Designing a minibinder for a Porphyromonas sensory transduction regulator

The target was a sensory transduction regulator from Porphyromonas, or possibly one domain of that protein. Its binding site combined a helix rich in aromatic residues with neighbouring strands and loops, and charged side chains lay around the edges.

Target sequence: MSLFDRFTKKENKTFAPSSVLPAIIETLNQAGYKAQRDTDVCVVYDDDGLYCYFWYSERDPEFLLAQVCFQRETIPTGSELLLHQVCAKVNASQKAGKAYIDEKGDLMLTVEALIPSGSPIDRLALHMAKALAAATAFFYFTYRDLTGDKTE

The starting minibinder, 71 residues long: MSSKYPPRNSPGIRAIDAILLYMAVKFFDSPEEFREFLKETGRLHEYEKFLEALKKYGLSYEEMLERRKKR

Predicted structure:
């Protein structure tokens, strides 16, 4: 990175930890996501009918998490092994998105980012929301490819 | 991270159906565009599943797209 690039980067918005979730809410709403604060560490947003979350704690100020969850009872029956295999393929294939089955058996899709001081939180949040949507779509096709029509 | 309370994505709808319907209106502006994508990626049979999901839940593509535009 050139010195000129470093100087230009310093002119981007800088967000104190206490301003991260408010900045995410503002940026998501400007993009049409209907975002609102859910708790001190969480923003909920509606991505065209898909309810998603951003998680951020001032106690861990350089980590930002986007996620969506599908409850186990809404996932068609199939081998639990096949579900983990679908998640593994998503994890191996997606640039930023991850999939796993949590301790309750629910499907979790996530996008995680390290956000050091000076990170462009507003632009990053939009990219993370897009990556989360892409991973969710990829999960669907992987699930269909591996399970076929047997679980219908 | 202590909270895992994402809202339920339509508790009366299967996750697989919800994701299929979601991506059809998220990434495409018409059912024809979605169908062409499925054809190009060797997944044209998923278009029939999409039509089945619309019928199963009493939805139309226009209704879902209109809701997207209002946001």
């Amino acid at each position: 990175m050139s010195l000129f690039d470093r100087f230009t980067k310093k002119e981007n918005k800088t967000f104190a930890p206490s301003s991260v979730l408010p900045a995410i809410i503002e940026t998501l709403n400007q993009a049409g996501y209907k975002a609102q604060r859910d708790t001190d560490v969480c923003v909920v947003y509606d991505d065209d009918g898909l309810y998603c979350y951003f998680w951020y704690s001032e106690r861990d100020p350089e980590f930002l998490l986007a996620q969506v969850c599908f409850q186990r009872e809404t996932i068609p029956t199939g081998s639990e092994l096949l579900l983990h295999q679908v998640c593994a393929k998503v994890n191996a294939s997606q640039k930023a998105g991850k999939a796993y089955i949590d301790e309750k058996g629910d499907l979790m899709l996530t996008v995680e980012a390290l956000i050091p001081s000076g990170s462009p939180i507003d632009r990053l949040a939009l990219h993370m929301a897009k990556a989360l949507a892409a991973a969710t779509a990829f999960f669907y096709f992987t699930y269909r490819d591996l399970t076929g029509d047997k679980t219908e | 991270m202590s909270s895992k309370y994402p809202p339920r994505n339509s508790p009366g709808i299967r996750a697989i159906d919800a994701i299929l319907l979601y991506m059809a209106v998220k990434f495409f502006d018409s059912p024809e565009e979605f169908r062409e994508f499925l054809k190009e990626t060797g997944r044209l049979h998923e278009y029939e599943k999409f039509l089945e999901a619309l019928k199963k839940y009493g939805l139309s593509y226009e209704e879902m797209l209109e809701r997207r535009k209002k946001r």

Every structure and binding change described here is a computer prediction, and none was observed in an experiment.

At the outset, the binder's first helix laid A15, I16, I19 and M23 across a surface that included the target's F70, P76, Y140 and F141. Binder Y22 and K26 met target D47, while the third helix faced target R144 and D145. Each step mutated the best design so far, called the reference, and was compared with it.

The first step, K49E in the third helix, ranked better. The lysine had formed a salt bridge with target D149, but it also sat close to the positive charge of target R144. Glutamate paired with R144 instead, so a likely repulsion became an attraction, although binder L38 lost touch with target F141. K49E was carried forward.

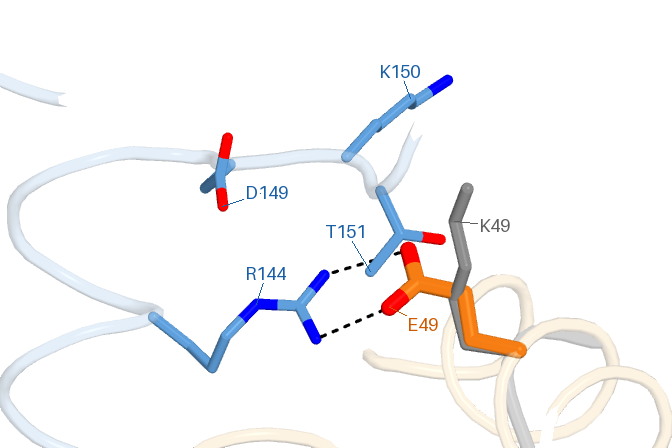
K49E beside target R144 and D149, with the old side chain in gray, the new one in orange and target residues in blue. Throughout, dashed lines are the polar contacts of just the one model drawn; only those that persist from model to model count as bonds in the text.

Next came R14L, in the loop before the first helix, and predicted affinity fell sharply. In the reference, the arginine rested against target T151. Leucine lay against target L50, Y51 and F70, with backbone hydrogen bonds to C69 and Q71. The binder had shifted, however, and its N9 and A15 both left F70. The new contacts apparently did not make up for the arrangement they displaced.

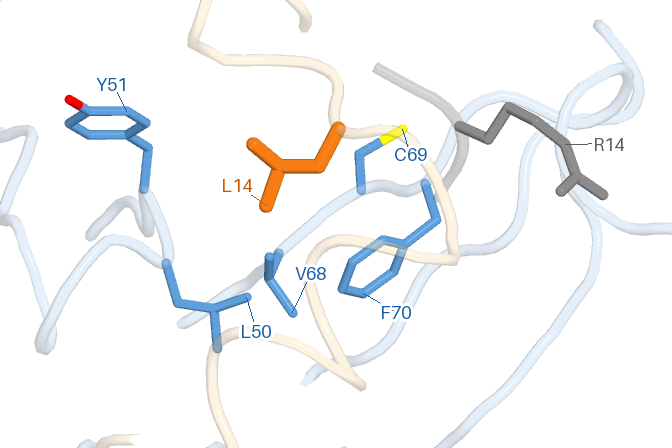
R14L with target L50, Y51, C69 and F70.

With E46R, in the third helix, the design was predicted to bind far worse. The glutamate had made a hydrogen bond to target Y140 and a salt bridge to target R144. The variant could not be placed reliably, so its contacts were unknown, but putting a positive charge next to R144 was a plausible cause.

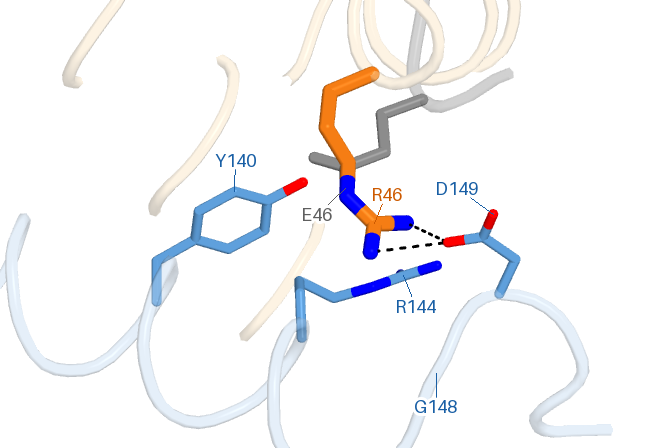
E46R near target Y140, R144 and D149.

The pair I19S/R43M ranked far worse, also without a dependable pose. Binder I19 had nestled among target F70, T136 and Y140, while R43, in the third helix, had touched target F141 and paired with D145. Serine offers little nonpolar surface, and methionine cannot form a salt bridge. Either loss could have mattered, and this step did not separate them.

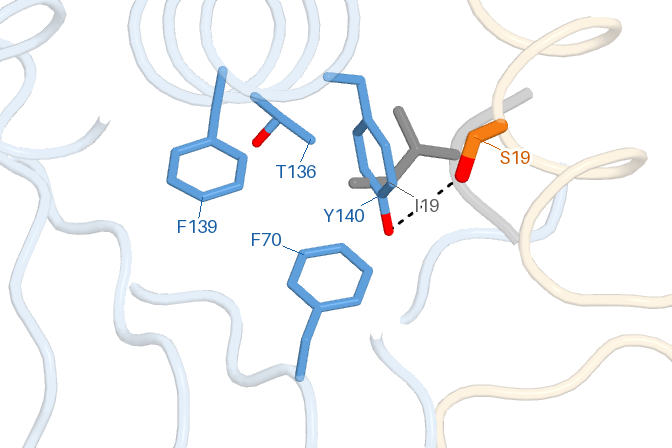
I19S among target F70, T136, F139 and Y140.

I16M/M23I changed two residues in the first helix, and predicted affinity rose substantially. Both kept their target partners: P76, Y140 and Y143 for position 16, and A137, Y140 and F141 for position 23. The pose shifted, adding hydrogen bonds from the binder's R8 backbone to the target's G49 backbone and from binder N9 to the backbone of target C69. Binder Y22 also reached target T136. A flexible methionine and a branched isoleucine may have fitted the surface better in their new places, though neither could be credited alone. This became the reference, with K49E retained.

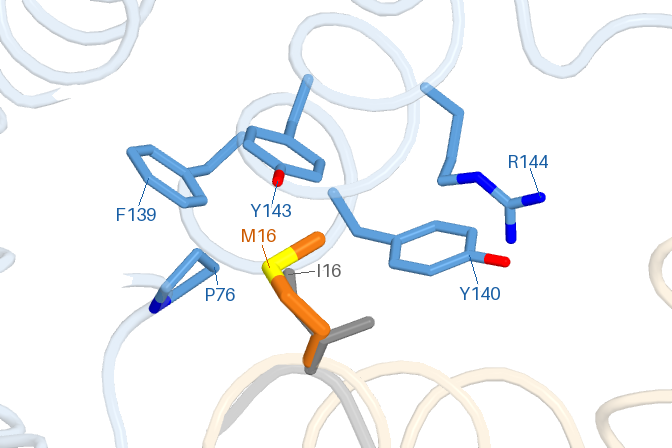
I16M with target P76, Y140 and Y143.

R14V/R67P was expected to hurt binding severely. Binder R14 had only grazed target T74, and valine made a backbone hydrogen bond there. R67, in the fourth helix, had brushed target K34, D46 and G49, whereas proline held no lasting contact. The binder moved, separating its R8 from target G49 and its N9 from target L50. Proline may have disturbed the helix, but its share of the effect was unresolved.

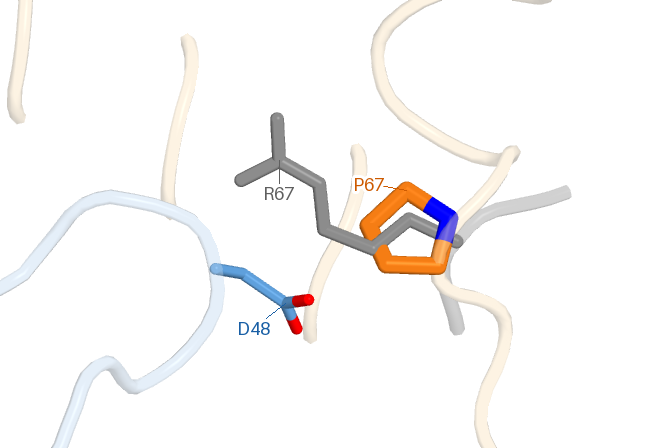
R67P shown with target D48.

M1S/P11D, in the binder's N-terminal loop, ranked worse. M1 had rested on target D46 and Y51, and P11 on target Q71. Neither polar replacement kept a stable contact, and the backbone bond between binder R8 and target G49 disappeared. The pair seemed to loosen the loop's hold on the target.

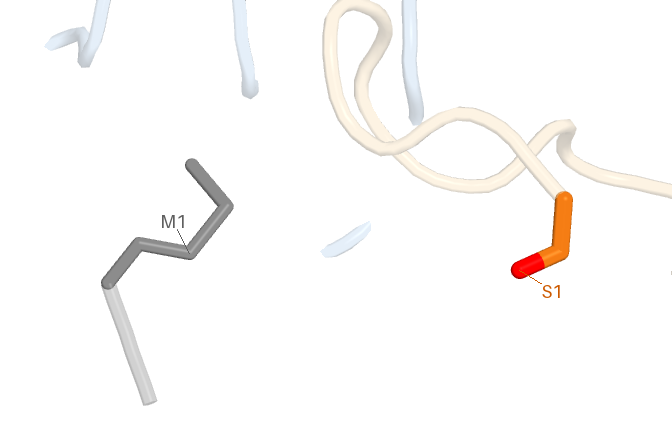
M1S, with no target residue near enough to be drawn.

After A15F/M16E, in the first helix, predicted affinity fell steeply. Phenylalanine kept the alanine's contacts with target F70, T74 and I75 and extended to P76, L107, F139 and Y143. Glutamate stayed against target Y140 and Y143 but lost the methionine's contact with P76. A charge on this largely nonpolar patch was probably costly, though the bulky ring could also have contributed.

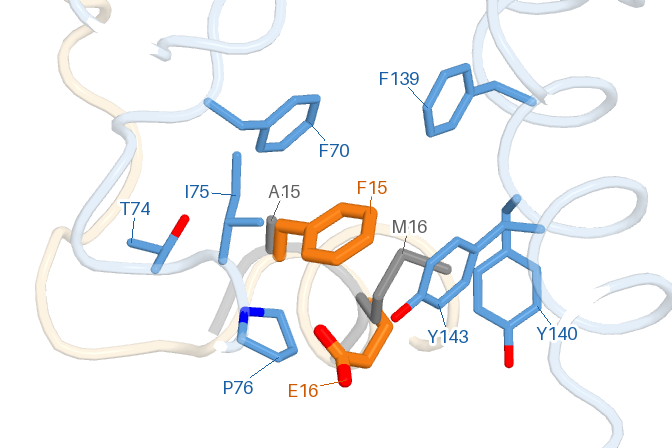
A15F/M16E with target F70, T74, P76, Y140 and Y143.

The loop mutations P11I/I13S gave a design predicted to bind much worse. Isoleucine did not maintain the proline's contact with target Q71, while position 13 only skimmed target T74 before and after. The pose changed, and the binder loop lost hydrogen bonds to target G49 and C69, along with the contact between its P7 and target Y51. One possible reading was that the rigid proline had helped shape this loop.

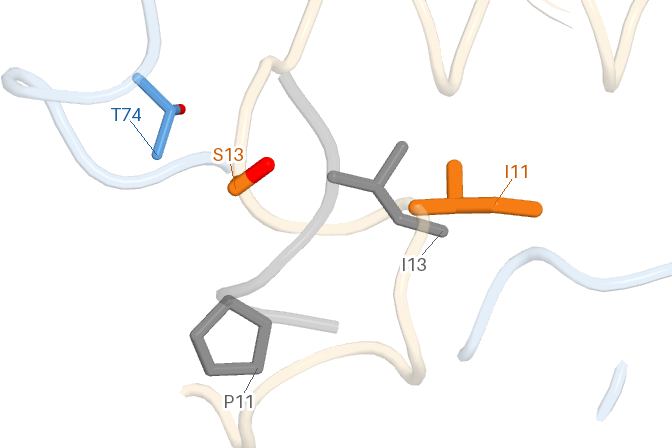
P11I/I13S near target T74.

A15Q/K26I ranked far worse and yielded no trustworthy pose. In the first helix, A15 had fitted against target F70, T74 and I75, and K26 had formed salt bridges with target D47 and D48. The mutations put a larger polar group at the first site and removed a complementary charge from the second. Either might have undermined the interface.

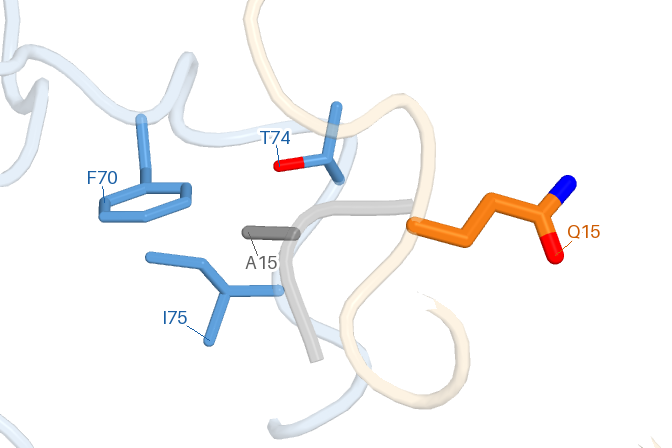
A15Q with target F70, T74 and I75.

E49Q, in the third helix, left predicted affinity about unchanged. The salt bridge to target R144 gave way to a glancing contact, and binder L38 returned to target F141. Since neutral glutamine did about as well as glutamate, the earlier gain from K49E probably owed more to removing the lysine than to making a salt bridge. The reference kept E49.

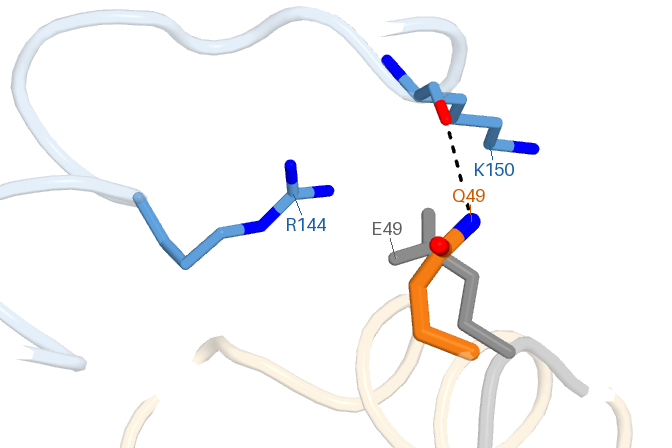
E49Q beside target R144 and K150.

M16E on its own was predicted to bind far worse. Glutamate still touched target Y140 and even formed a salt bridge with R144, but it gave up the methionine's packing against P76 and Y143. The binder's N-terminal loop also lost contacts. This mutation alone was thus enough for a large drop, suggesting that position 16 needed a hydrophobic side chain.

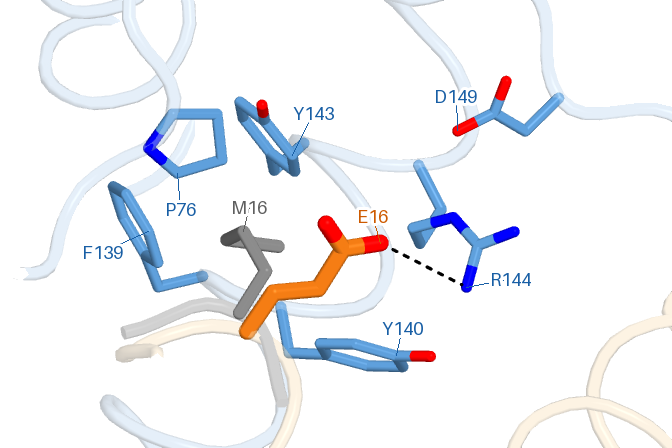
M16E with target P76, Y140, Y143 and R144.

The combination A15L/M16E ranked far worse than the reference. Leucine kept target F70 and T74, including the backbone hydrogen bond, and traded I75 for L107. Of the methionine's target partners, glutamate retained only Y143. Like phenylalanine, leucine did not rescue M16E, but neither was tested alongside M16, so the value of a larger hydrophobic residue at position 15 remained open.

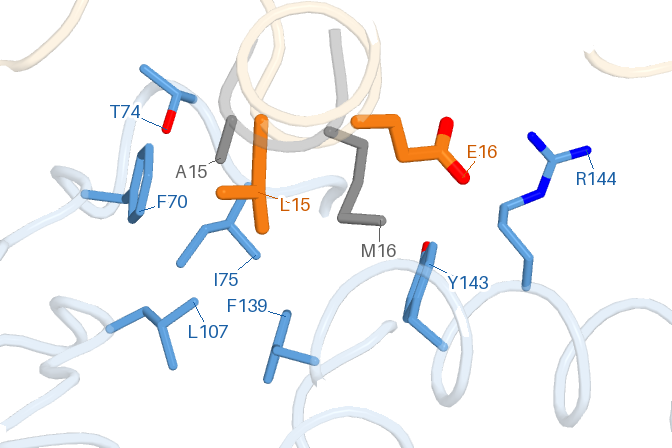
A15L/M16E among target F70, T74, L107 and Y143.

Farther along the first helix, V25K/F27E was expected to hurt binding greatly. Lysine leaned on target D48, which the valine had hardly reached, while glutamate lost the phenylalanine's packing on target A133 and A137. The binder shifted, and its P7 and R8 lost their contacts with target Y51 and G49. Those target alanines offer nothing to balance a charge, making F27E a reasonable suspect, though it was never tested alone.

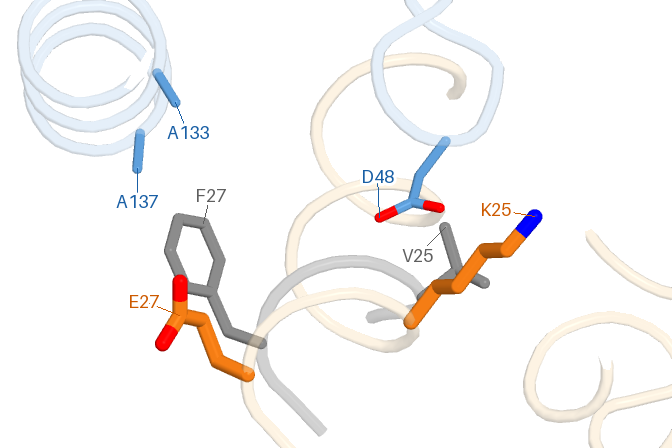
V25K/F27E with target D48, A133 and A137.

Predicted affinity fell with the single loop mutation P11N. Asparagine let go of target Q71, and although binder R8 gained a contact with target Y51, P7 lost its own. The backbone bond from R8 to target G49 broke, as it had in the variants carrying aspartate or isoleucine at position 11. That shared pattern across such different side chains suggested that proline's constraint on the backbone mattered.

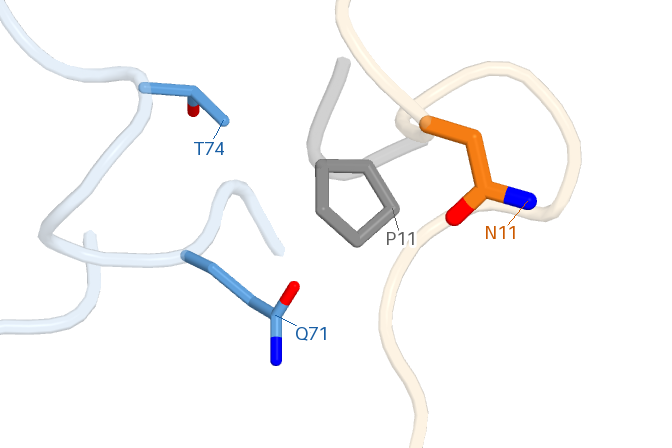
P11N near target Q71 and T74.

R8L/K69V changed loops at opposite ends of the binder, and it ranked better. Leucine preserved the backbone hydrogen bond and packing with target G49, while dropping the arginine's contact with L50. K69 had had no consistent partner, but valine settled against target Y33 and D48 and made a backbone hydrogen bond to D48. Binder K26 also reached target A133. The added contacts pointed toward K69V, although the two mutations were not separated. Both entered the reference.

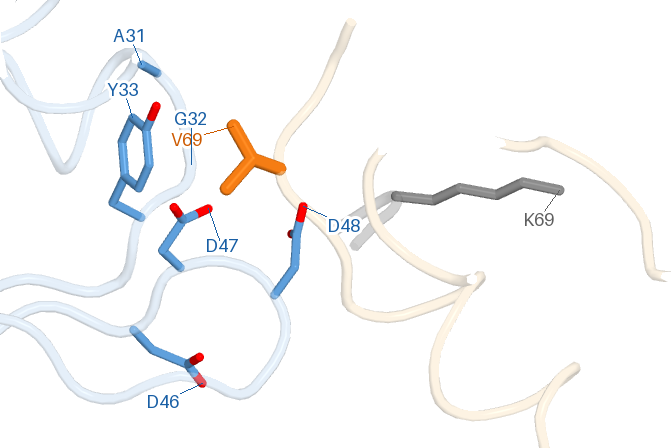
K69V with target Y33, D46, D47 and D48.

The best design overall carried R8L/I16M/M23I/K49E/K69V. It was predicted to bind far better than the start, and its interface was modelled with confidence.

Final sequence: MSSKYPPLNSPGIRAMDAILLYIAVKFFDSPEEFREFLKETGRLHEYEEFLEALKKYGLSYEEMLERRVKR

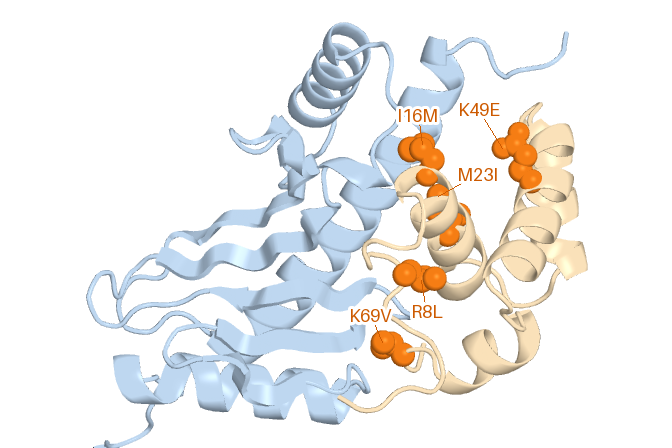
The final complex, with the target in pale blue, the binder in pale orange and side chains that differ from the start as orange spheres.

For this target, the predictions favored a hydrophobic face on the binder's first helix. A15, M16, I19, L20 and I23 covered the surface around target F70, P76, Y140 and F141, with methionine at 16 and isoleucine at 23 preferred over the reverse arrangement. Glutamate at 16 was the clearest thing to avoid on this face. Polar or charged residues at 15, 19 and 27 also appeared in poorly ranked designs, though only together with other mutations.

Around that face, the predictions favored compatible charges: binder K26 by target D47 and D48, binder R43 by target D145, and especially binder E46 by target Y140 and R144. Position 49 accepted glutamate or glutamine, while a positive charge at either 46 or 49 was disfavored. They also favored loops held against the target, with proline at 11, hydrogen bonds from binder positions 8 and 9 to the target backbone and, in combination with L8, a valine at 69 lying against target Y33 and D48.